# Reshaping a nanobody against a cyanobacterial DUF2605 protein

An arginine projected from a helix of the target, a DUF2605 domain-containing protein from Cyanophyceae, and met both a loop and the framework of the starting nanobody. Nothing here was measured in a lab: structures and binding effects alike are computational predictions.

Target: MNNSELLKQVLDPLLEDYHYWFDRSQELLESGPLEVISAADQSQLLAQVRDAQAELRAAESLYRLSENEVGIDPKLMAKWHRLLMACADLGLKYRQHRYPAE

Starting nanobody: QVQLVESGGGLVQPGRSLRLSCAASGYTLSGVETAWYRQAPGKQRELVASIAPGGFTNYADSVKGRFTISRDNGKNTVYLQMNSLKPEDTAVYYCNVDWDDYWGQGTQVTVSS

The predicted pose of the binder on its target:
Amino acid sequence: MNNSELLKQVLDPLLEDYHYWFDRSQELLESGPLEVISAADQSQLLAQVRDAQAELRAAESLYRLSENEVGIDPKLMAKWHRLLMACADLGLKYRQHRYPAE
Amino acid sequence: QVQLVESGGGLVQPGRSLRLSCAASGYTLSGVETAWYRQAPGKQRELVASIAPGGFTNYADSVKGRFTISRDNGKNTVYLQMNSLKPEDTAVYYCNVDWDDYWGQGTQVTVSS
């Protein structure tokens, strides 16, 4: 397996998940005040998601221009991964909150 | 029209295993997040496990190490492998797609000696 194929095998699924979670989180965070998170934390998380989406688009463009030969900065990906986990946690709390005890 | 059909539930003794399936029609699972929820009588519906389009998984603390979510894109089906079952796992299990209100009918899992 050459470098391009290895990077695609590792990075493409991660990029797909970053896009998915950030896009869904943006939609949720923009939908109005959420009961499961303070207004201040909601505003901060939305700003972080928007910043990450811009970073992700730029990094992904460079990755694709290199024909998948040049990867993405691990420190940047670590930041996105931490944000992804926060977004996933928000999604869990949001869906759980909609279905209280019978 | 989206349909989600859960199957694989049943009555089992503690310590045994079950595998739940959620087969989807009218919707392609490979591009969206799919999750398993459960609801016991008198309790709120809670997330059990989720799997994202790229394969990122998340689990409730109560099931980590015992349950595994997986997806077969060729069959458009999501699975929940439940090992080391406990009486507190007794619930109706539902699958859910794309953070939406698409839910299956549920499948009963009962763990009792």
């Amino acid at each position: 397996m050459n470098n391009s194929e290895l990077l695609k095998q590792v990075l493409d699924p991660l990029l797909e998940d970053y896009h998915y979670w950030f896009d869904r989180s943006q939609e949720l965070l923009e939908s109005g005040p959420l009961e499961v998170i303070s207004a201040a934390d909601q505003s901060q998380l939305l700003a972080q998601v928007r910043d990450a989406q811009a970073e992700l688009r730029a990094a992904e463009s460079l990755y694709r221009l290199s024909e998948n030969e040049v990867g993405i900065d691990p420190k940047l990906m670590a930041k996105w991964h931490r944000l992804l986990m926060a977004c996933a946690d928000l999604g869990l709390k949001y869906r759980q909150h909609r279905y209280p005890a019978e | 029209q989206v349909q989600l059909v859960e199957s694989g539930g049943g009555l089992v003794q503690p310590g045994r295993s079950l595998r739940l399936s959620c087969a989807a029609s009218g919707y392609t699972l490979s591009g969206v997040e799919t999750a398993w929820y459960r609801q016991a009588p008198g309790k709120q519906r809670e997330l059990v496990a989720s799997i994202a389009p790229g394969g990122f998984t998340n689990y409730a603390d109560s099931v980590k190490g015992r349950f595994t979510i997986s997806r077969d894109n060729g069959k458009n089906t999501v699975y929940l492998q439940m090992n080391s079952l406990k009486p507190e796992d007794t619930a109706v299990y539902y699958c859910n797609v794309d953070w939406d209100d698409y839910w299956g009918q549920g499948t009963q899992v009962t763990v009792s000696s």

That arginine was R95. Nearby, the binder's CDR1 loop lay against target Y20 and W21, CDR2 reached D17, and CDR3 faced R24 and R98. Numbering is sequential along each chain, with no antibody scheme. Each trial was compared with the parent, the best design up to then.

## Trial 1: D98P

Swapping in D98P left predicted binding about the same. In CDR3, D98 had hydrogen-bonded to target Y20 and held R24 through a salt bridge and a backbone hydrogen bond. Proline instead rested against target R95, while binder F56 and W99 gained packing that may have offset the loss. The parent stayed.

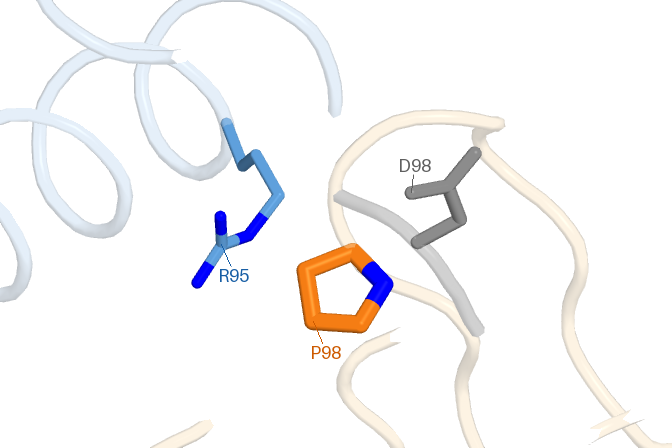
D98P near target R95, with the old side chain overlaid in gray, the new one in orange and the target in blue. The close-ups each come from a single predicted structure, whose polar contacts are dashed; a bond that most other predictions lack is treated as absent in the text.

## Trial 2: E33R+A35I

The short version for E33R+A35I: predicted binding was far worse. In CDR1, E33 had formed a salt bridge with target R95 and leaned on Y20 and W21, while A35 grazed R95. The variant had no reliable placement and was dropped. Charge repulsion or crowding near R95 could have been responsible.

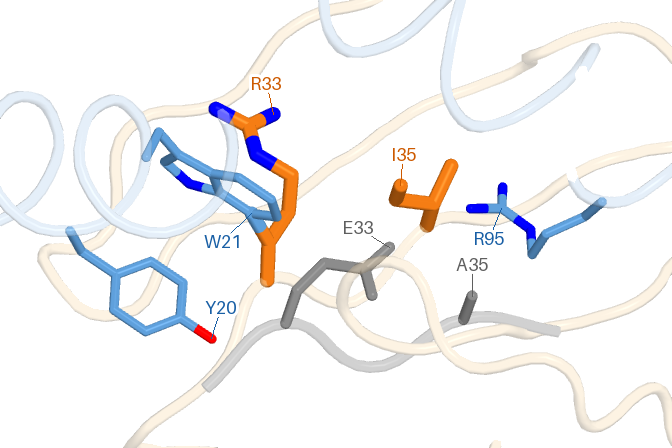
E33R+A35I with target Y20, W21 and R95.

## Trial 3: E33N+G55N

With E33N+G55N, computed affinity fell far below the parent's. Asparagine shortened and neutralized the side chain that had paired with target R95, while CDR2's G55 had only brushed target D17. No dependable complex emerged, and this trial alone could not separate the swaps.

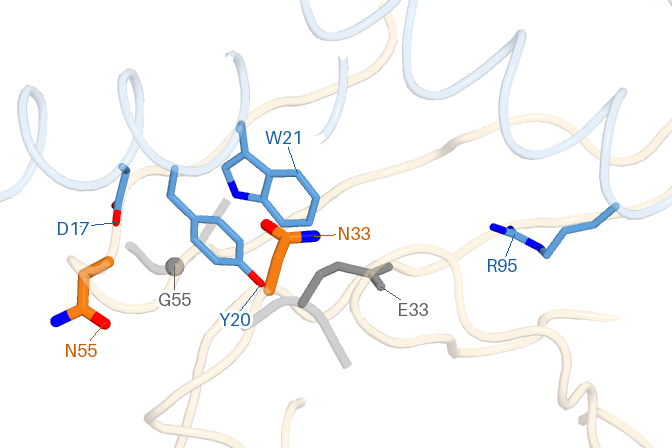
E33N+G55N with target D17, Y20, W21 and R95.

## Trial 4: N58Q

The binder bearing N58Q was predicted to outperform the parent. In CDR2, N58 had made no lasting contact, whereas the longer glutamine just reached target A88, D89 and L92. Binder Q44 also gained a hydrogen bond to the backbone of target Q96, and binder F56 settled against D17. These small gains may have added up, and the variant became the parent.

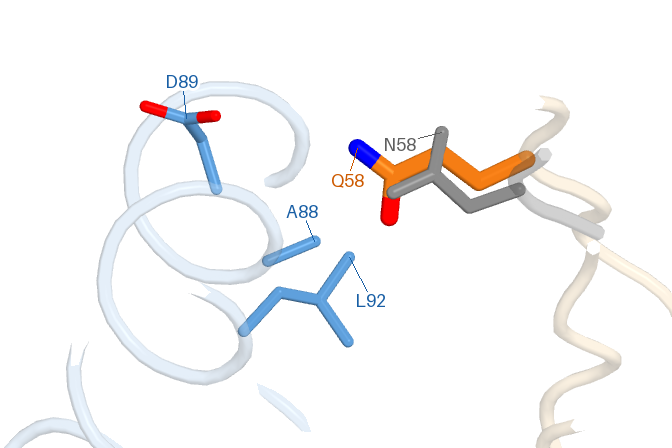
N58Q with target A88, D89 and L92.

## Trial 5: A52G+Q58I

The call for A52G+Q58I: modelled binding was up. Within CDR2, A52 had pressed on target W21, while glycine only skimmed D17. Isoleucine at 58 lightly touched target W21 and A88, and binder D101 lost a hydrogen bond to target Y99. The contacts did not explain the gain. Both swaps were carried forward.

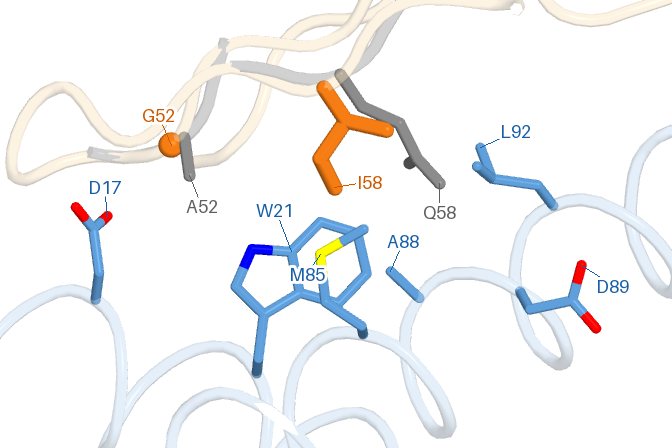
A52G+Q58I with target D17, W21, A88 and L92.

## Trial 6: G55A

Swapping in G55A gave an equally good binder, by prediction. This CDR2 position hydrogen-bonded to target D17 through its backbone, and alanine kept that bond. A methyl group apparently fitted without helping, so the parent was unchanged.

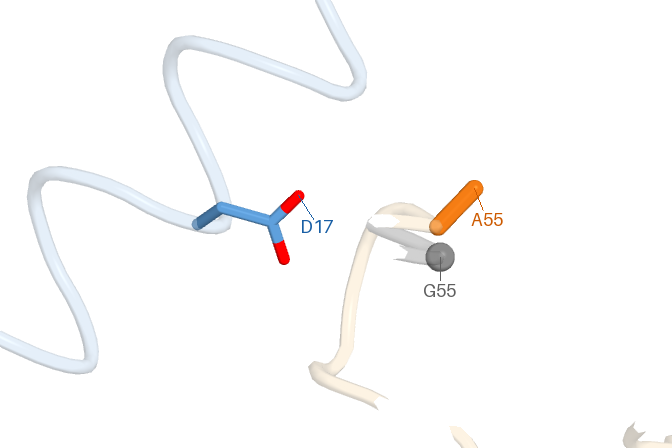
G55A beside target D17.

## Trial 7: G52K+N96D

In short, G52K+N96D was expected to bind far worse. Binder G52 had sat close to target D17, and CDR3's N96 had hydrogen-bonded to target R95. Both new charges looked complementary on paper, yet the variant could not be placed with confidence. Lysine may have lacked room, although aspartate could also have contributed.

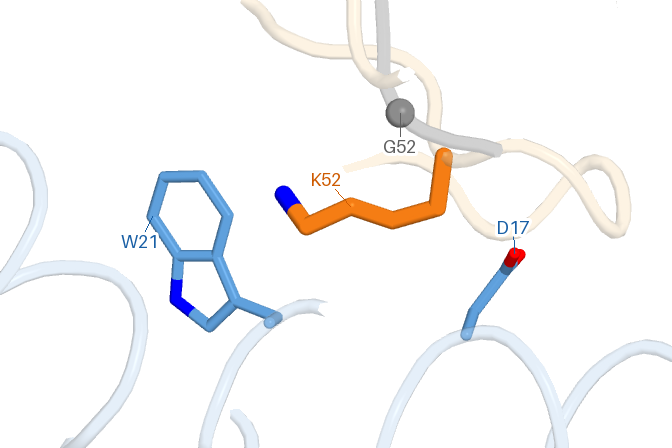
G52K with target D17 and W21.

## Trial 8: F56N

Predicted affinity with F56N was greatly diminished. The CDR2 phenylalanine had nestled among target D17, H81, L84 and M85. Asparagine turned toward target P13, L14 and D17, adding hydrogen bonds, while binder G55 lost its own bond to D17. The new polar contacts apparently could not replace a large, well-packed ring.

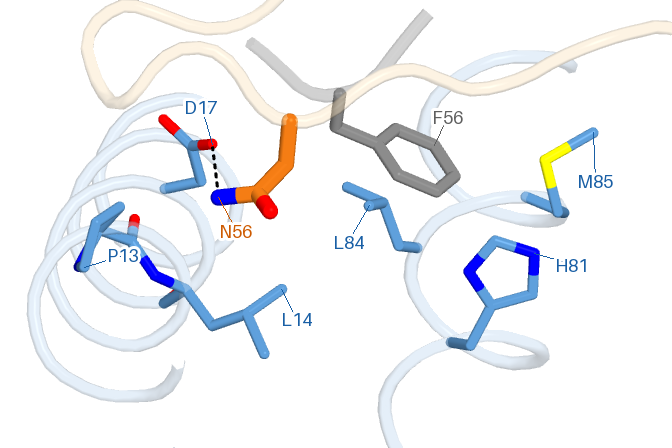
F56N with target P13, L14, D17, H81, L84 and M85.

## Trial 9: F56V+D101P

The binder bearing F56V+D101P fell far short of the parent in the predictions. Valine touched target L14 and D17 but missed H81, L84 and M85. In CDR3, proline gave up D101's salt bridge to target R98, and the binder shifted position. Valine may have been too small, but the paired swaps left the cause open.

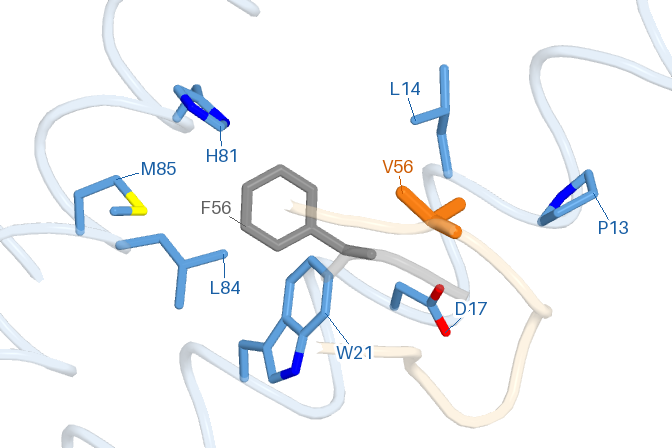
F56V with target L14, D17, H81, L84 and M85.

## Trial 10: G55N

The call for G55N: computed binding was flat, and the parent stayed. Like glycine and alanine, asparagine kept the backbone hydrogen bond to target D17. This pointed to E33N as the likelier problem in trial 3, although that trial had a different parent.

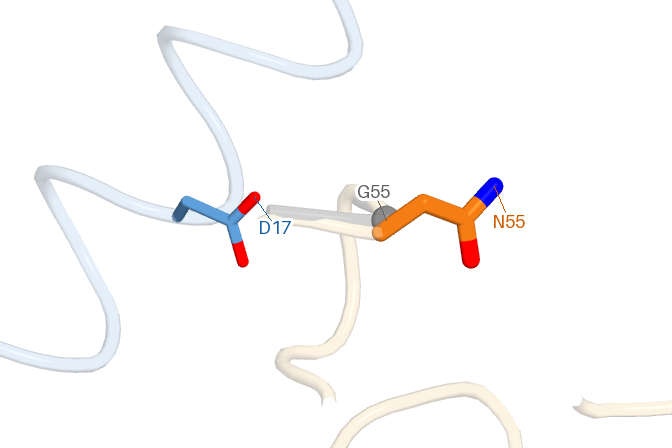
G55N beside target D17.

## Trial 11: G52S

Swapping in G52S produced a much weaker binder in the model. Where glycine had merely grazed target D17, serine hydrogen-bonded to it. However, binder G55 and F56 lost their backbone bonds to D17, and F56 slipped off target L84. The hydroxyl may have competed with its own loop for the aspartate, costing more than it added.

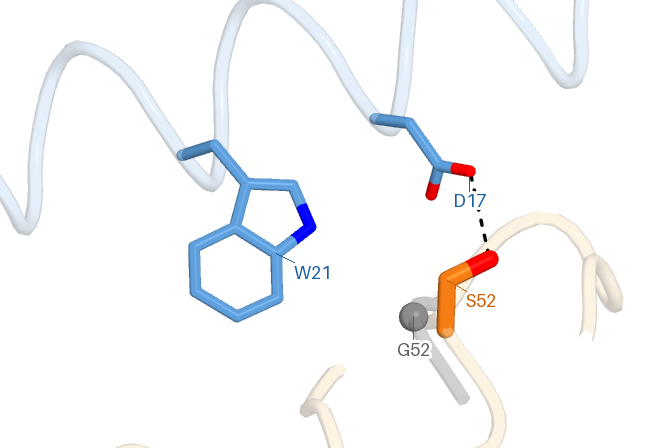
G52S with target D17 and W21.

## Trial 12: G31R

The short version for G31R: better predicted binding, and a new parent. In CDR1, glycine had brushed target E16 and Y20, and arginine only brushed Y20, so direct contacts explained little. Elsewhere, binder R45 gained a backbone hydrogen bond to target Q96, binder F56 met W21, and binder W99 traded W21 for S25. The benefit may have been indirect.

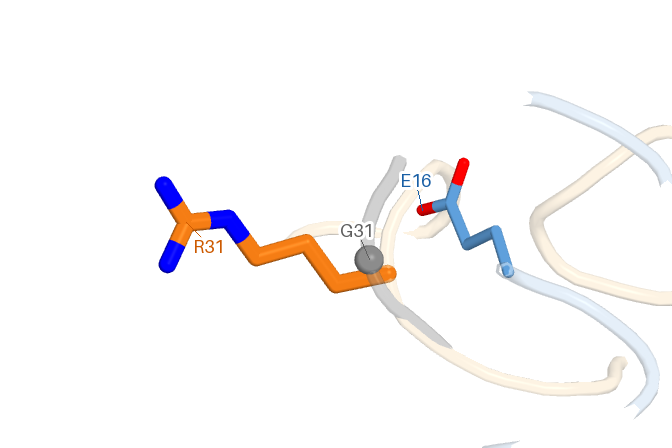
G31R near target E16.

## Trial 13: D101F

With D101F, modelled affinity was retained. Binder D101 had made a salt bridge with target R98 and a backbone hydrogen bond to Y99, whereas phenylalanine scarcely reached R24. Other contacts rearranged, including a new backbone bond between binder R45 and target Y99. The salt bridge seemed dispensable, but the swap was not kept.

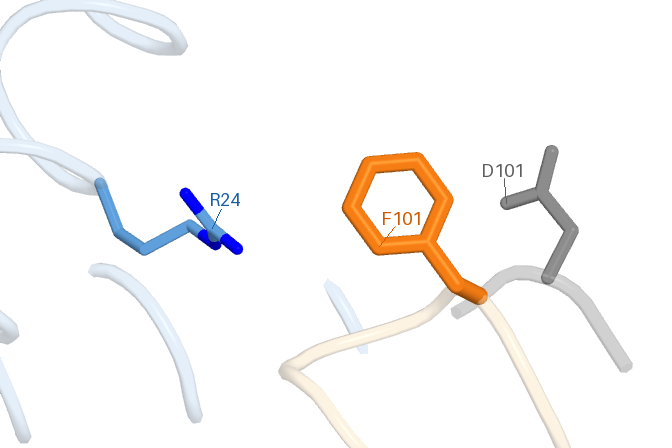
D101F near target R24, with the old binder laid onto the new pose.

## Trial 14: S50E+G54L

The binder bearing S50E+G54L was predicted to underperform the parent by a wide margin. In CDR2, S50 had lightly touched target W21, and G54's backbone had bonded to D17. No convincing binding mode remained. Leucine may have distorted the loop, or glutamate may have been hard to bury beside the tryptophan.

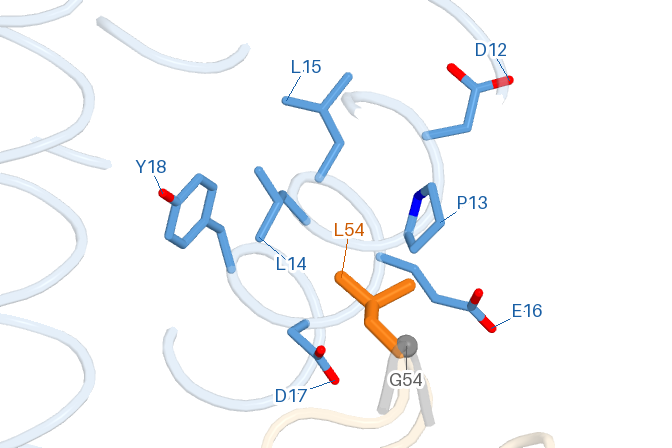
G54L laid onto the earlier pose, beside target D12 through Y18.

## Trial 15: N96W+W99Q

The call for N96W+W99Q: predicted binding was down. In CDR3, W99 had spread across target R24, S25, L28, G91 and R95, while glutamine held no stable contact. Tryptophan at 96 replaced a hydrogen bond to target R95 with packing, and binder E33 lost its salt bridge to that arginine. Either swap could have caused the decline.

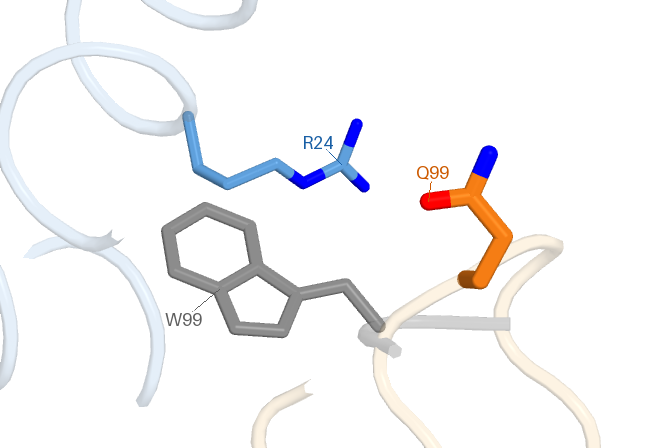
W99Q near target R24, with the old binder laid onto the new pose.

## Trial 16: V32R+A35L

Swapping in V32R+A35L left the binder far weaker, by computation. In CDR1, V32 had rested on target Y20, and A35 had just reached L92 and R95. Both replacements were larger, making crowding plausible, but there was no trustworthy complex to confirm it. The parent stayed.

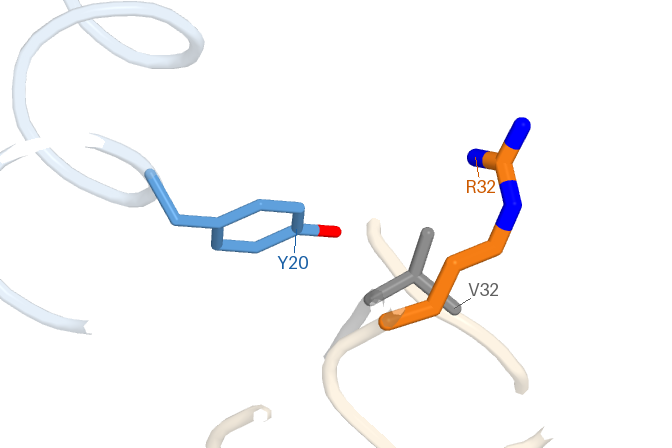
V32R beside target Y20.

## The final design: G31R+A52G+N58I

The best design came from trial 12 and was predicted to bind far better than the starting nanobody.

Final sequence: QVQLVESGGGLVQPGRSLRLSCAASGYTLSRVETAWYRQAPGKQRELVASIGPGGFTIYADSVKGRFTISRDNGKNTVYLQMNSLKPEDTAVYYCNVDWDDYWGQGTQVTVSS

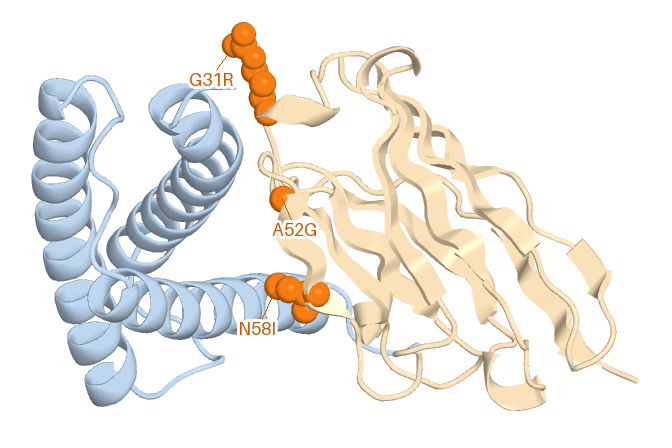
The final complex, with the target in pale blue, the binder in pale orange and the changed side chains as orange spheres.

## What this target wants

The predictions favored a CDR2 whose backbone at positions 54 to 56 hydrogen-bonded to target D17, with the large ring of F56 reaching H81, L84 and M85. They also favored keeping the binder's acidic E33 and polar N96 at target R95, its compact V32 on Y20, and its broad W99 by R24 and L28, although these were changed only in pairs. Binder R31 helped, as did G52 and I58 together, for reasons the contacts left unclear.

Binder positions 55, 98 and 101 tolerated the single swaps tried, even when a salt bridge disappeared. The clearest things to avoid were serine at 52 and asparagine at 56, which added hydrogen bonds while disrupting existing contacts. More tentatively, the predictions argued against removing the negative charge at 33 or adding bulk at 32, 35, 50 and 54.